# Fitting a minibinder to an Elioraea host attachment protein

Look first at an arginine. It extends, long and positively charged, from a helix of our target, a host attachment protein from Elioraea, near a stretch rich in alanine and glycine.

Here is the target, possibly one domain of the protein: MPNRTTWFVIADAARAEALVKRKGVSGYETVRTWENPDVHAKAHELGEDKPGRAFDSLGPHRSAMEPRETPKEAAKKDFARELVAALEAAVTAGETQAIVLVAPPKLLGEMRALMPAGLAAAVREDHAKDYTQLPRAELFARLDEMRPVGAG

And here is our starting binder, 76 residues with three helices: MSEKEFDRVFFRLFKKNNRELNEAIERAEKEGDEDSPESKLLQELRNRNWDLFQYRAHLHPDRFIKIEEEIEKESQ

Folding the sequences together gives this model.
Amino acid sequence: MPNRTTWFVIADAARAEALVKRKGVSGYETVRTWENPDVHAKAHELGEDKPGRAFDSLGPHRSAMEPRETPKEAAKKDFARELVAALEAAVTAGETQAIVLVAPPKLLGEMRALMPAGLAAAVREDHAKDYTQLPRAELFARLDEMRPVGAG
Amino acid sequence: MSEKEFDRVFFRLFKKNNRELNEAIERAEKEGDEDSPESKLLQELRNRNWDLFQYRAHLHPDRFIKIEEEIEKESQ
């Protein structure tokens, strides 16, 4: 029987972290992390025999007839799908009943587009921000502002 | 129309709007700049569509889970 636990999920295109607040403890505890290695993939890891590939040298001067998404863009969309699937599984398993989701606007939009109804209902708040680079003390202060405080 | 029947119609419209807006956003980003006024407007419309759905989903979480399951079975 899982306890009522709110997950604060902080993400960007490269990584995500789920944190919980435990009573009597200063700060927050990390309970899950995700990494998106393909957003930083090198040419060798993605077919290095294609020198001059767009993911390393893509510029705005590319011809107008370049409609395919880059490997980096594909990796970002795949990451959103991975996060949604993991969060849905956590809700279904009873690991969390409420999610506060903080992610940059594009990642947030991608995740919203993919959320099943059960996950969408569990997301109590979402914020279009990138908190992944905040110092831990500042992050915790921001998360405290989001948390409902009981009469205690 | 019962509230459940309304929410079923509402959910179908939400999914249709969401799909069409996603397709339009992808096309706008392939053909132009992610920061173009067109792309930004489409993303705002998608946010508004989401806000409406999320408001109902927070009020009736189990209902929308069941509606989603029923609709998925219809498309088997």

That arginine is the target's Arg112. At each step we make one or more swaps in the baseline, meaning the best binder so far. Every structure and binding effect you will meet is a model's prediction, and experiments might tell a different story.

## Step 1: H58L

The binder's His58, on helix 2, rests against target Ala121 and Arg124 and hydrogen-bonds to the backbone of Val123. The modeled complex suggests that H58L greatly loosens binding, so we keep histidine.

The variant cannot be placed reliably on the target. Leucine's side chain cannot hydrogen-bond, which may be the trouble.

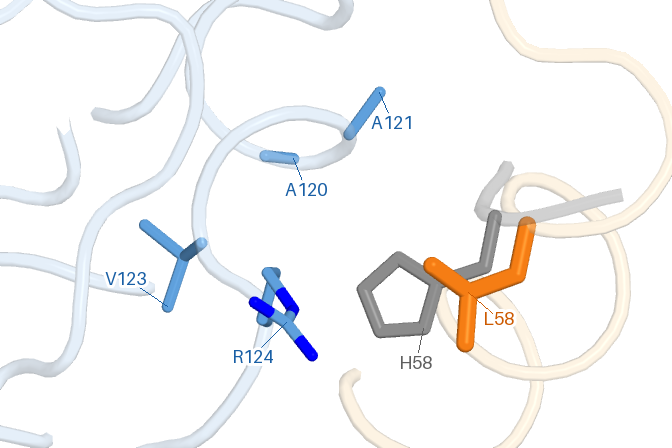
H58L, overlaid on the earlier pose near target Val123 and Arg124, with the old side chain gray, the new one orange and target residues blue. In every panel, a dashed line is a polar contact in that particular model; the description keeps to bonds found in a majority of the models.

## Step 2: E26I

On binder helix 1, Glu26 only grazes target Lys77. With E26I, the binder likely ranks alongside the baseline, which stays.

Isoleucine brushes target Lys77 and Glu110, while binder Phe11 and Asn22 pick up target Ala117 and Ala113, respectively. Added contacts need not mean added predicted affinity.

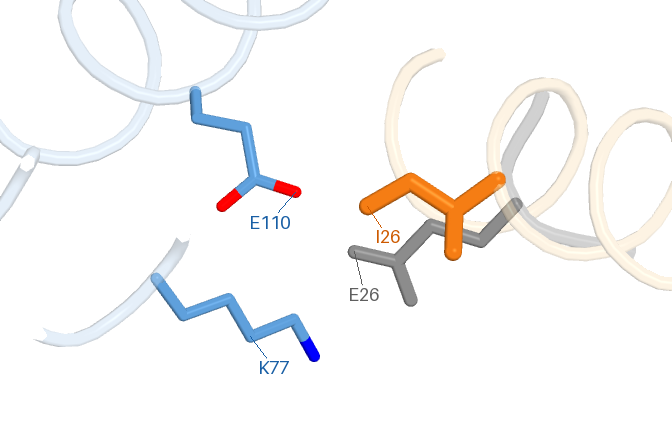
E26I beside target Lys77 and Glu110, with the old binder overlaid on the new pose.

## Step 3: A57L, H58R, E68D and E72K

Binder Ala57 touches target Ala121, next to His58 and its backbone bond. On helix 3, Glu68 lies against target Pro116 and Ala117, bonding to the latter's backbone, and Glu72 has no lasting partner. Introduce these swaps and you get a predicted improvement in binding. This becomes our baseline.

Leu57 covers target Ala120 and Ala121. Arg58 hydrogen-bonds to the backbone of target Val123 and Arg124, despite the latter's like charge. Asp68 keeps the Ala117 bond, Lys72 skims Pro116, and binder Trp50 and Phe53 lose some packing. Broader coverage of the alanines and added backbone bonding may explain the gain, but we cannot credit any single swap.

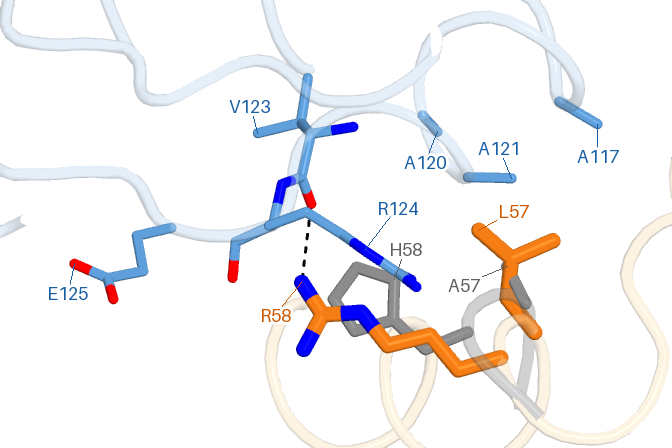
H58R and A57L with target Ala120, Ala121, Val123 and Arg124.

## Step 4: F11D

Phe11, on binder helix 1, makes no steady contact with the target. Carrying F11D, the binder is predicted to bind far worse, and phenylalanine stays.

Asp11 just reaches target Ala117. Binder Ile65 loses target Gly118, though Trp50 and Asp68 gain some packing. These shifts hardly explain such a drop; perhaps the ring supports the binder's own fold.

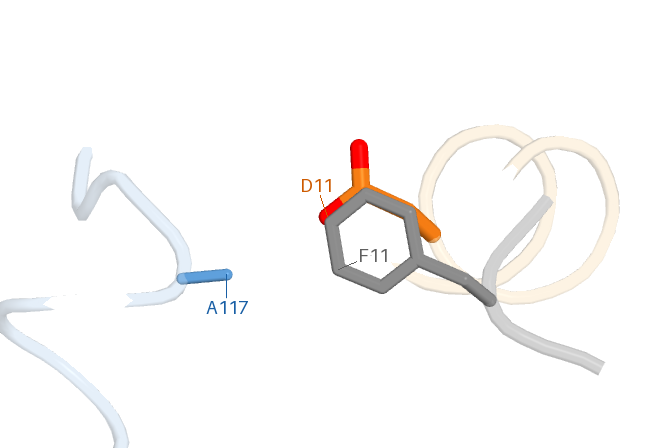
F11D near target Ala117.

## Step 5: R46E

In the baseline, Arg46 on binder helix 2 sits close to target Arg112. The modeled complex suggests that R46E tightens binding, and we carry it forward.

Glu46 forms a salt bridge with Arg112. Because this swap comes alone, the inference is fairly direct: repulsion between positive charges has become attraction.

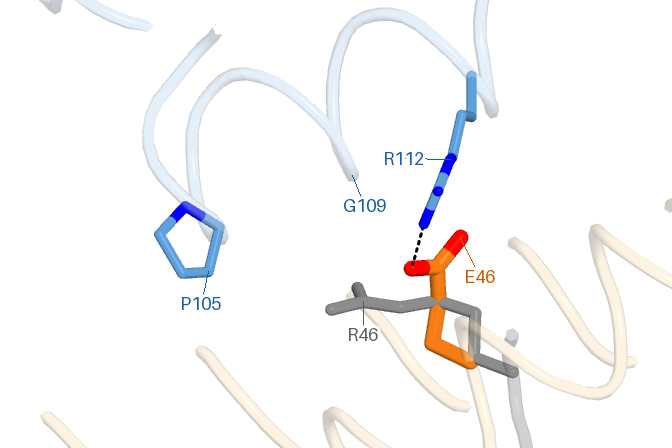
R46E with target Pro105, Gly109 and Arg112.

## Step 6: E46Q

Now binder Glu46, partner of target Arg112, becomes glutamine, similar in size but neutral. With E46Q, the binder likely ranks below the baseline, so glutamate remains.

Gln46 merely brushes target Gly109. The salt bridge is gone, and a new bond from binder Asn18 to the Gly109 backbone apparently cannot compensate. The charge itself seems to matter.

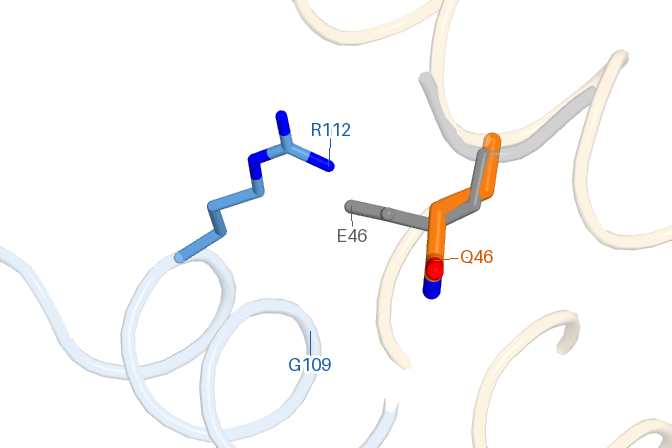
E46Q with target Gly109 and Arg112.

## Step 7: K15Y, W50D, R58D and K72W

Binder Lys15 bonds to the target backbone at Ala113, as Arg58 does at Val123 and Arg124. Trp50 lies against target Arg112, Met115 and Ala120 and hydrogen-bonds to Asp126, while Lys72 grazes target Pro116. Make these swaps and you get a steep decline in predicted binding. The baseline stands.

No trustworthy pose emerges. Replacing a broad ring with a small acid near target Asp126 could be costly, but any of the swaps may contribute.

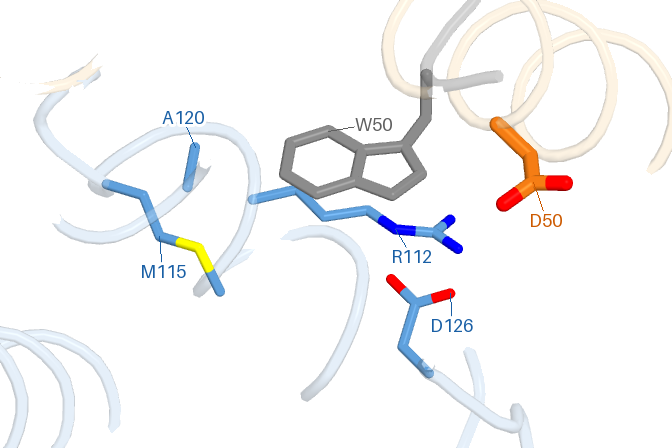
W50D, overlaid on the earlier pose, with target Arg112, Met115, Ala120 and Asp126.

## Step 8: E46R, R58H, K66R and D68E

Binder Glu46 pairs with target Arg112, Arg58 and Asp68 bond to the target backbone, and Lys66 has no stable contact. Carrying these swaps, the binder is expected to bind far worse, so we discard them.

Arg46 only skims target Pro105 and Gly109. His58 and Glu68 still find backbone bonds, Arg66 stays unengaged, and binder helix 1 loses contacts with target Gly109 and Ala113. Step 5 makes the missing salt bridge a suspect, though perhaps not the only one.

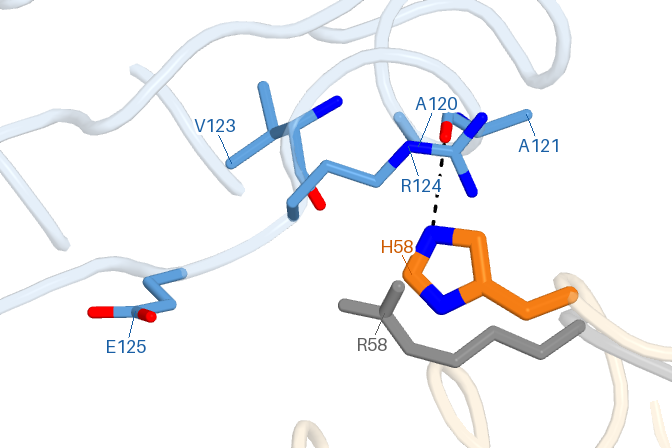
R58H with target Ala121, Val123 and Arg124.

## Step 9: N22T, Q43V, L57D and P61V

Binder Asn22 bonds to the backbone of target Gly109, and Leu57 covers target Ala120 and Ala121. Gln43 and Pro61 lightly touch target Pro105 and Ala121, respectively. Modeling suggests that these swaps loosen binding sharply, and we keep none.

There is no dependable complex to inspect. Burying aspartate against alanine methyl groups is a plausible penalty, although this step does not isolate it.

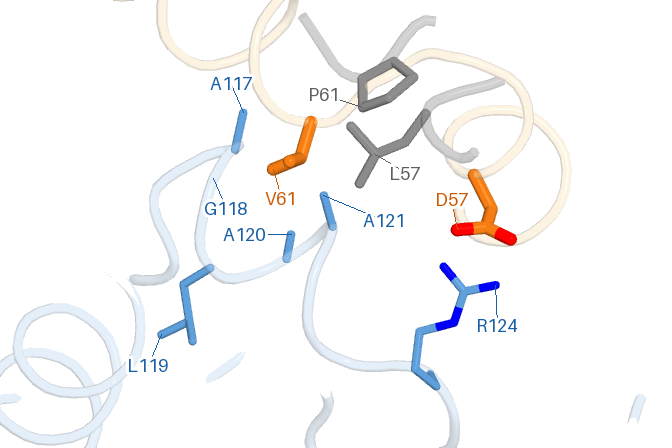
L57D and P61V, overlaid on the earlier pose, near target Ala117, Ala120 and Ala121.

## Step 10: E29K

Glu29, on binder helix 1, makes a salt bridge with target Lys106. With E29K, the binder likely ranks below the baseline, which we retain.

Lys29 scarcely meets Lys106. Binder Glu26 switches its bridge from target Lys77 to Lys106, and binder Lys15 loses its backbone bond. Reversing one charge seems to unsettle its neighborhood.

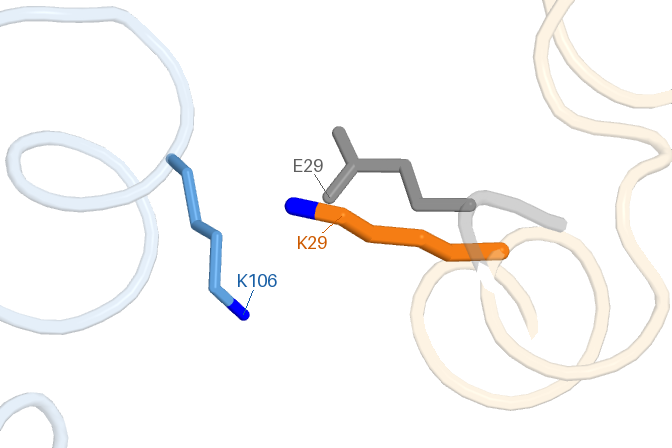
E29K beside target Lys106.

## Step 11: N22S, E26Q, R58Q and D68F

Binder Asn22, Arg58 and Asp68 all bond to the target backbone, while Glu26 pairs with target Lys77 near the acidic Glu73 and Glu110. Introduce this set and predicted binding falls a long way. The baseline is unchanged.

The variant's position is too uncertain to interpret. Phenylalanine cannot reproduce aspartate's bond to target Ala117, which may be part of the cost.

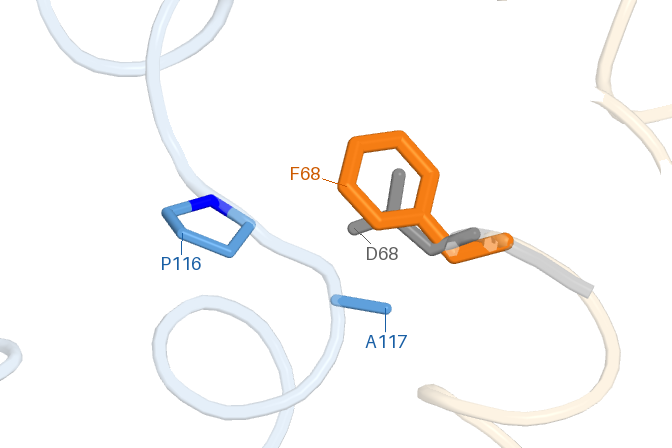
D68F, overlaid on the earlier pose, beside target Pro116 and Ala117.

## Step 12: I65L

Ile65, on binder helix 3, nestles against target Ala117 and Gly118. Carrying I65L, the binder is predicted to bind far worse, so isoleucine stays.

Leu65 keeps Ala117 but loses Gly118. Notice that we have only moved a branch in the side chain. Glycine allows a very close approach, so exact shape probably matters here.

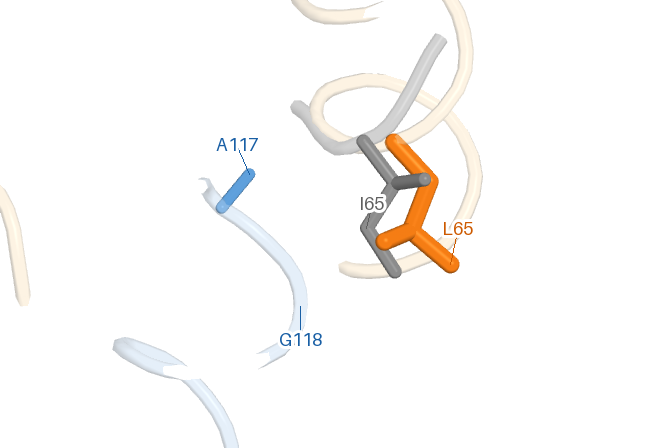
I65L against target Ala117 and Gly118.

## Step 13: N18T, K30R, Q43L and Q54M

Binder Asn18 rests on target Ala113, Lys30 pairs with target Glu73, Gln43 grazes target Pro105, and Gln54 bonds to the backbone of target Ala120. The modeled complex suggests that these swaps tighten binding, and all enter the baseline.

Arg30 keeps the salt bridge, lies along Glu73 and hydrogen-bonds to the backbone of target Arg68. Thr18 and Leu43 keep their predecessors' contacts, while Met54 trades the hydrogen bond for packing. Binder Glu26 now leans on target Glu73 and nears Glu69. Arginine's reach is an appealing explanation, but the gain belongs to the group.

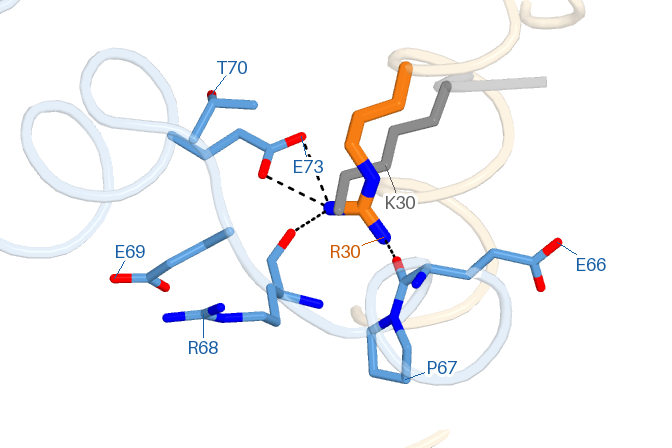
K30R with target Arg68, Glu69 and Glu73.

## Step 14: R27K, F53V, L57M and K72A

Binder Arg27 has no regular partner, Phe53 and Lys72 skim target Ala120 and Pro116, and Leu57 covers target Ala120 and Ala121. With these swaps, the binder likely ranks far below the baseline, and we drop them.

Met57 additionally reaches target Ala117, but Lys27, Val53 and Ala72 hold nothing steadily, and binder Lys15 loses its backbone bond. The contacts leave the size of the decline unexplained; Phe53 might brace the binder internally.

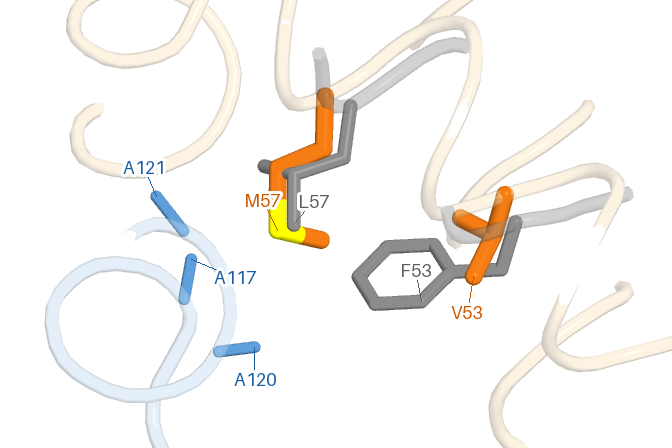
L57M and F53V near target Ala117, Ala120 and Ala121.

## Step 15: N22M

Binder Asn22 sits against target Gly109 and bonds to its backbone. Introduce N22M and you get essentially no shift in predicted binding. We keep asparagine.

Met22 lies across target Gly109 and Glu110, and binder Leu43 settles onto target Pro105. The extra packing may offset the lost hydrogen bond.

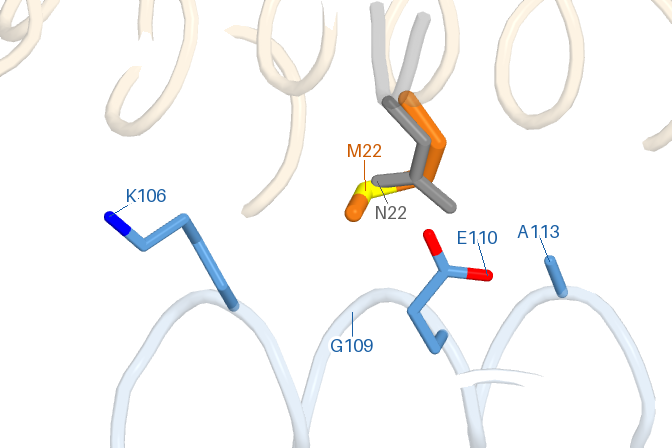
N22M with target Lys106, Gly109, Glu110 and Ala113.

## Step 16: K15W, E26W, I65A and D68H

Binder Lys15 and Asp68 bond to the target backbone at Ala113 and Ala117. Glu26 pairs with target Lys77 amid acidic neighbors, and Ile65 covers target Ala117 and Gly118. Carrying these swaps, the binder is expected to bind far worse, so the baseline holds.

Trp26 spreads over target Glu73, Lys76, Lys77 and Lys106 and hydrogen-bonds to Glu110. Trp15 rests on Ala113 without bonding, while Ala65 and His68 make only glancing contact. Plausibly, the new surface cannot repay a weakened hold by binder helix 3.

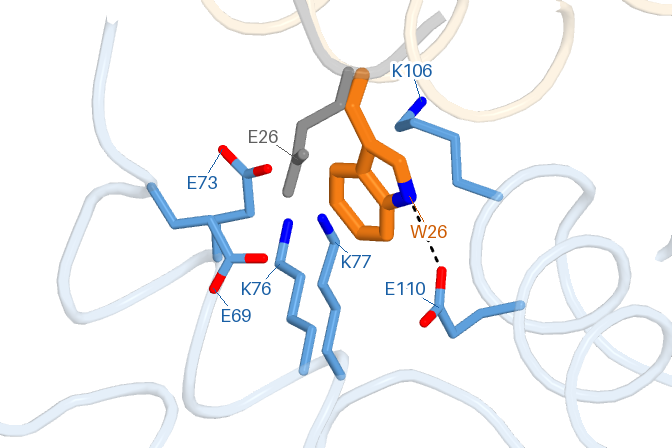
E26W among target Glu73, Lys76, Lys77, Lys106 and Glu110.

## What this target wants

Our best design comes from step 13. It carries N18T, K30R, Q43L, R46E, Q54M, A57L, H58R, E68D and E72K, has a confidently modeled interface, and is predicted to bind far better than the start.

Here is its sequence: MSEKEFDRVFFRLFKKNTRELNEAIERAEREGDEDSPESKLLLELENRNWDLFMYRLRLHPDRFIKIDEEIKKESQ

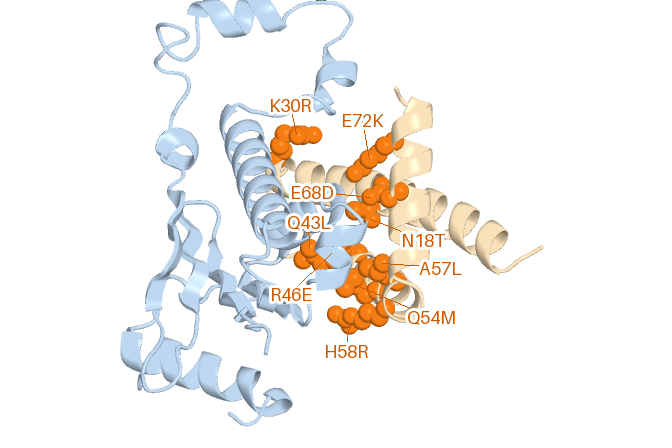
The whole final complex, with the target pale blue, the binder pale orange and side chains that differ from the start as orange spheres.

So what do the predictions favor? First, answer the target's charges. The clearest cases are glutamate at binder position 46 for target Arg112 and at position 29 for target Lys106. Binder Asn47 and the broad ring of Trp50 also engage Arg112, and binder Arg30 pairs with target Glu73, though none was tested alone.

Second, fit nonpolar side chains to the target's small residues: isoleucine at position 65 over Ala117 and Gly118 and, less certainly, Met54 and Leu57 around Ala120. Third, offer hydrogen bonds to exposed target backbone, as binder Lys15, Arg58 and Asp68 do. Position 22 accepts packing instead.

The predictions argue against positive charge at binder positions 29 and 46, leucine at 58 or 65, and aspartate in place of Phe11, even though that ring has no steady contact with the target.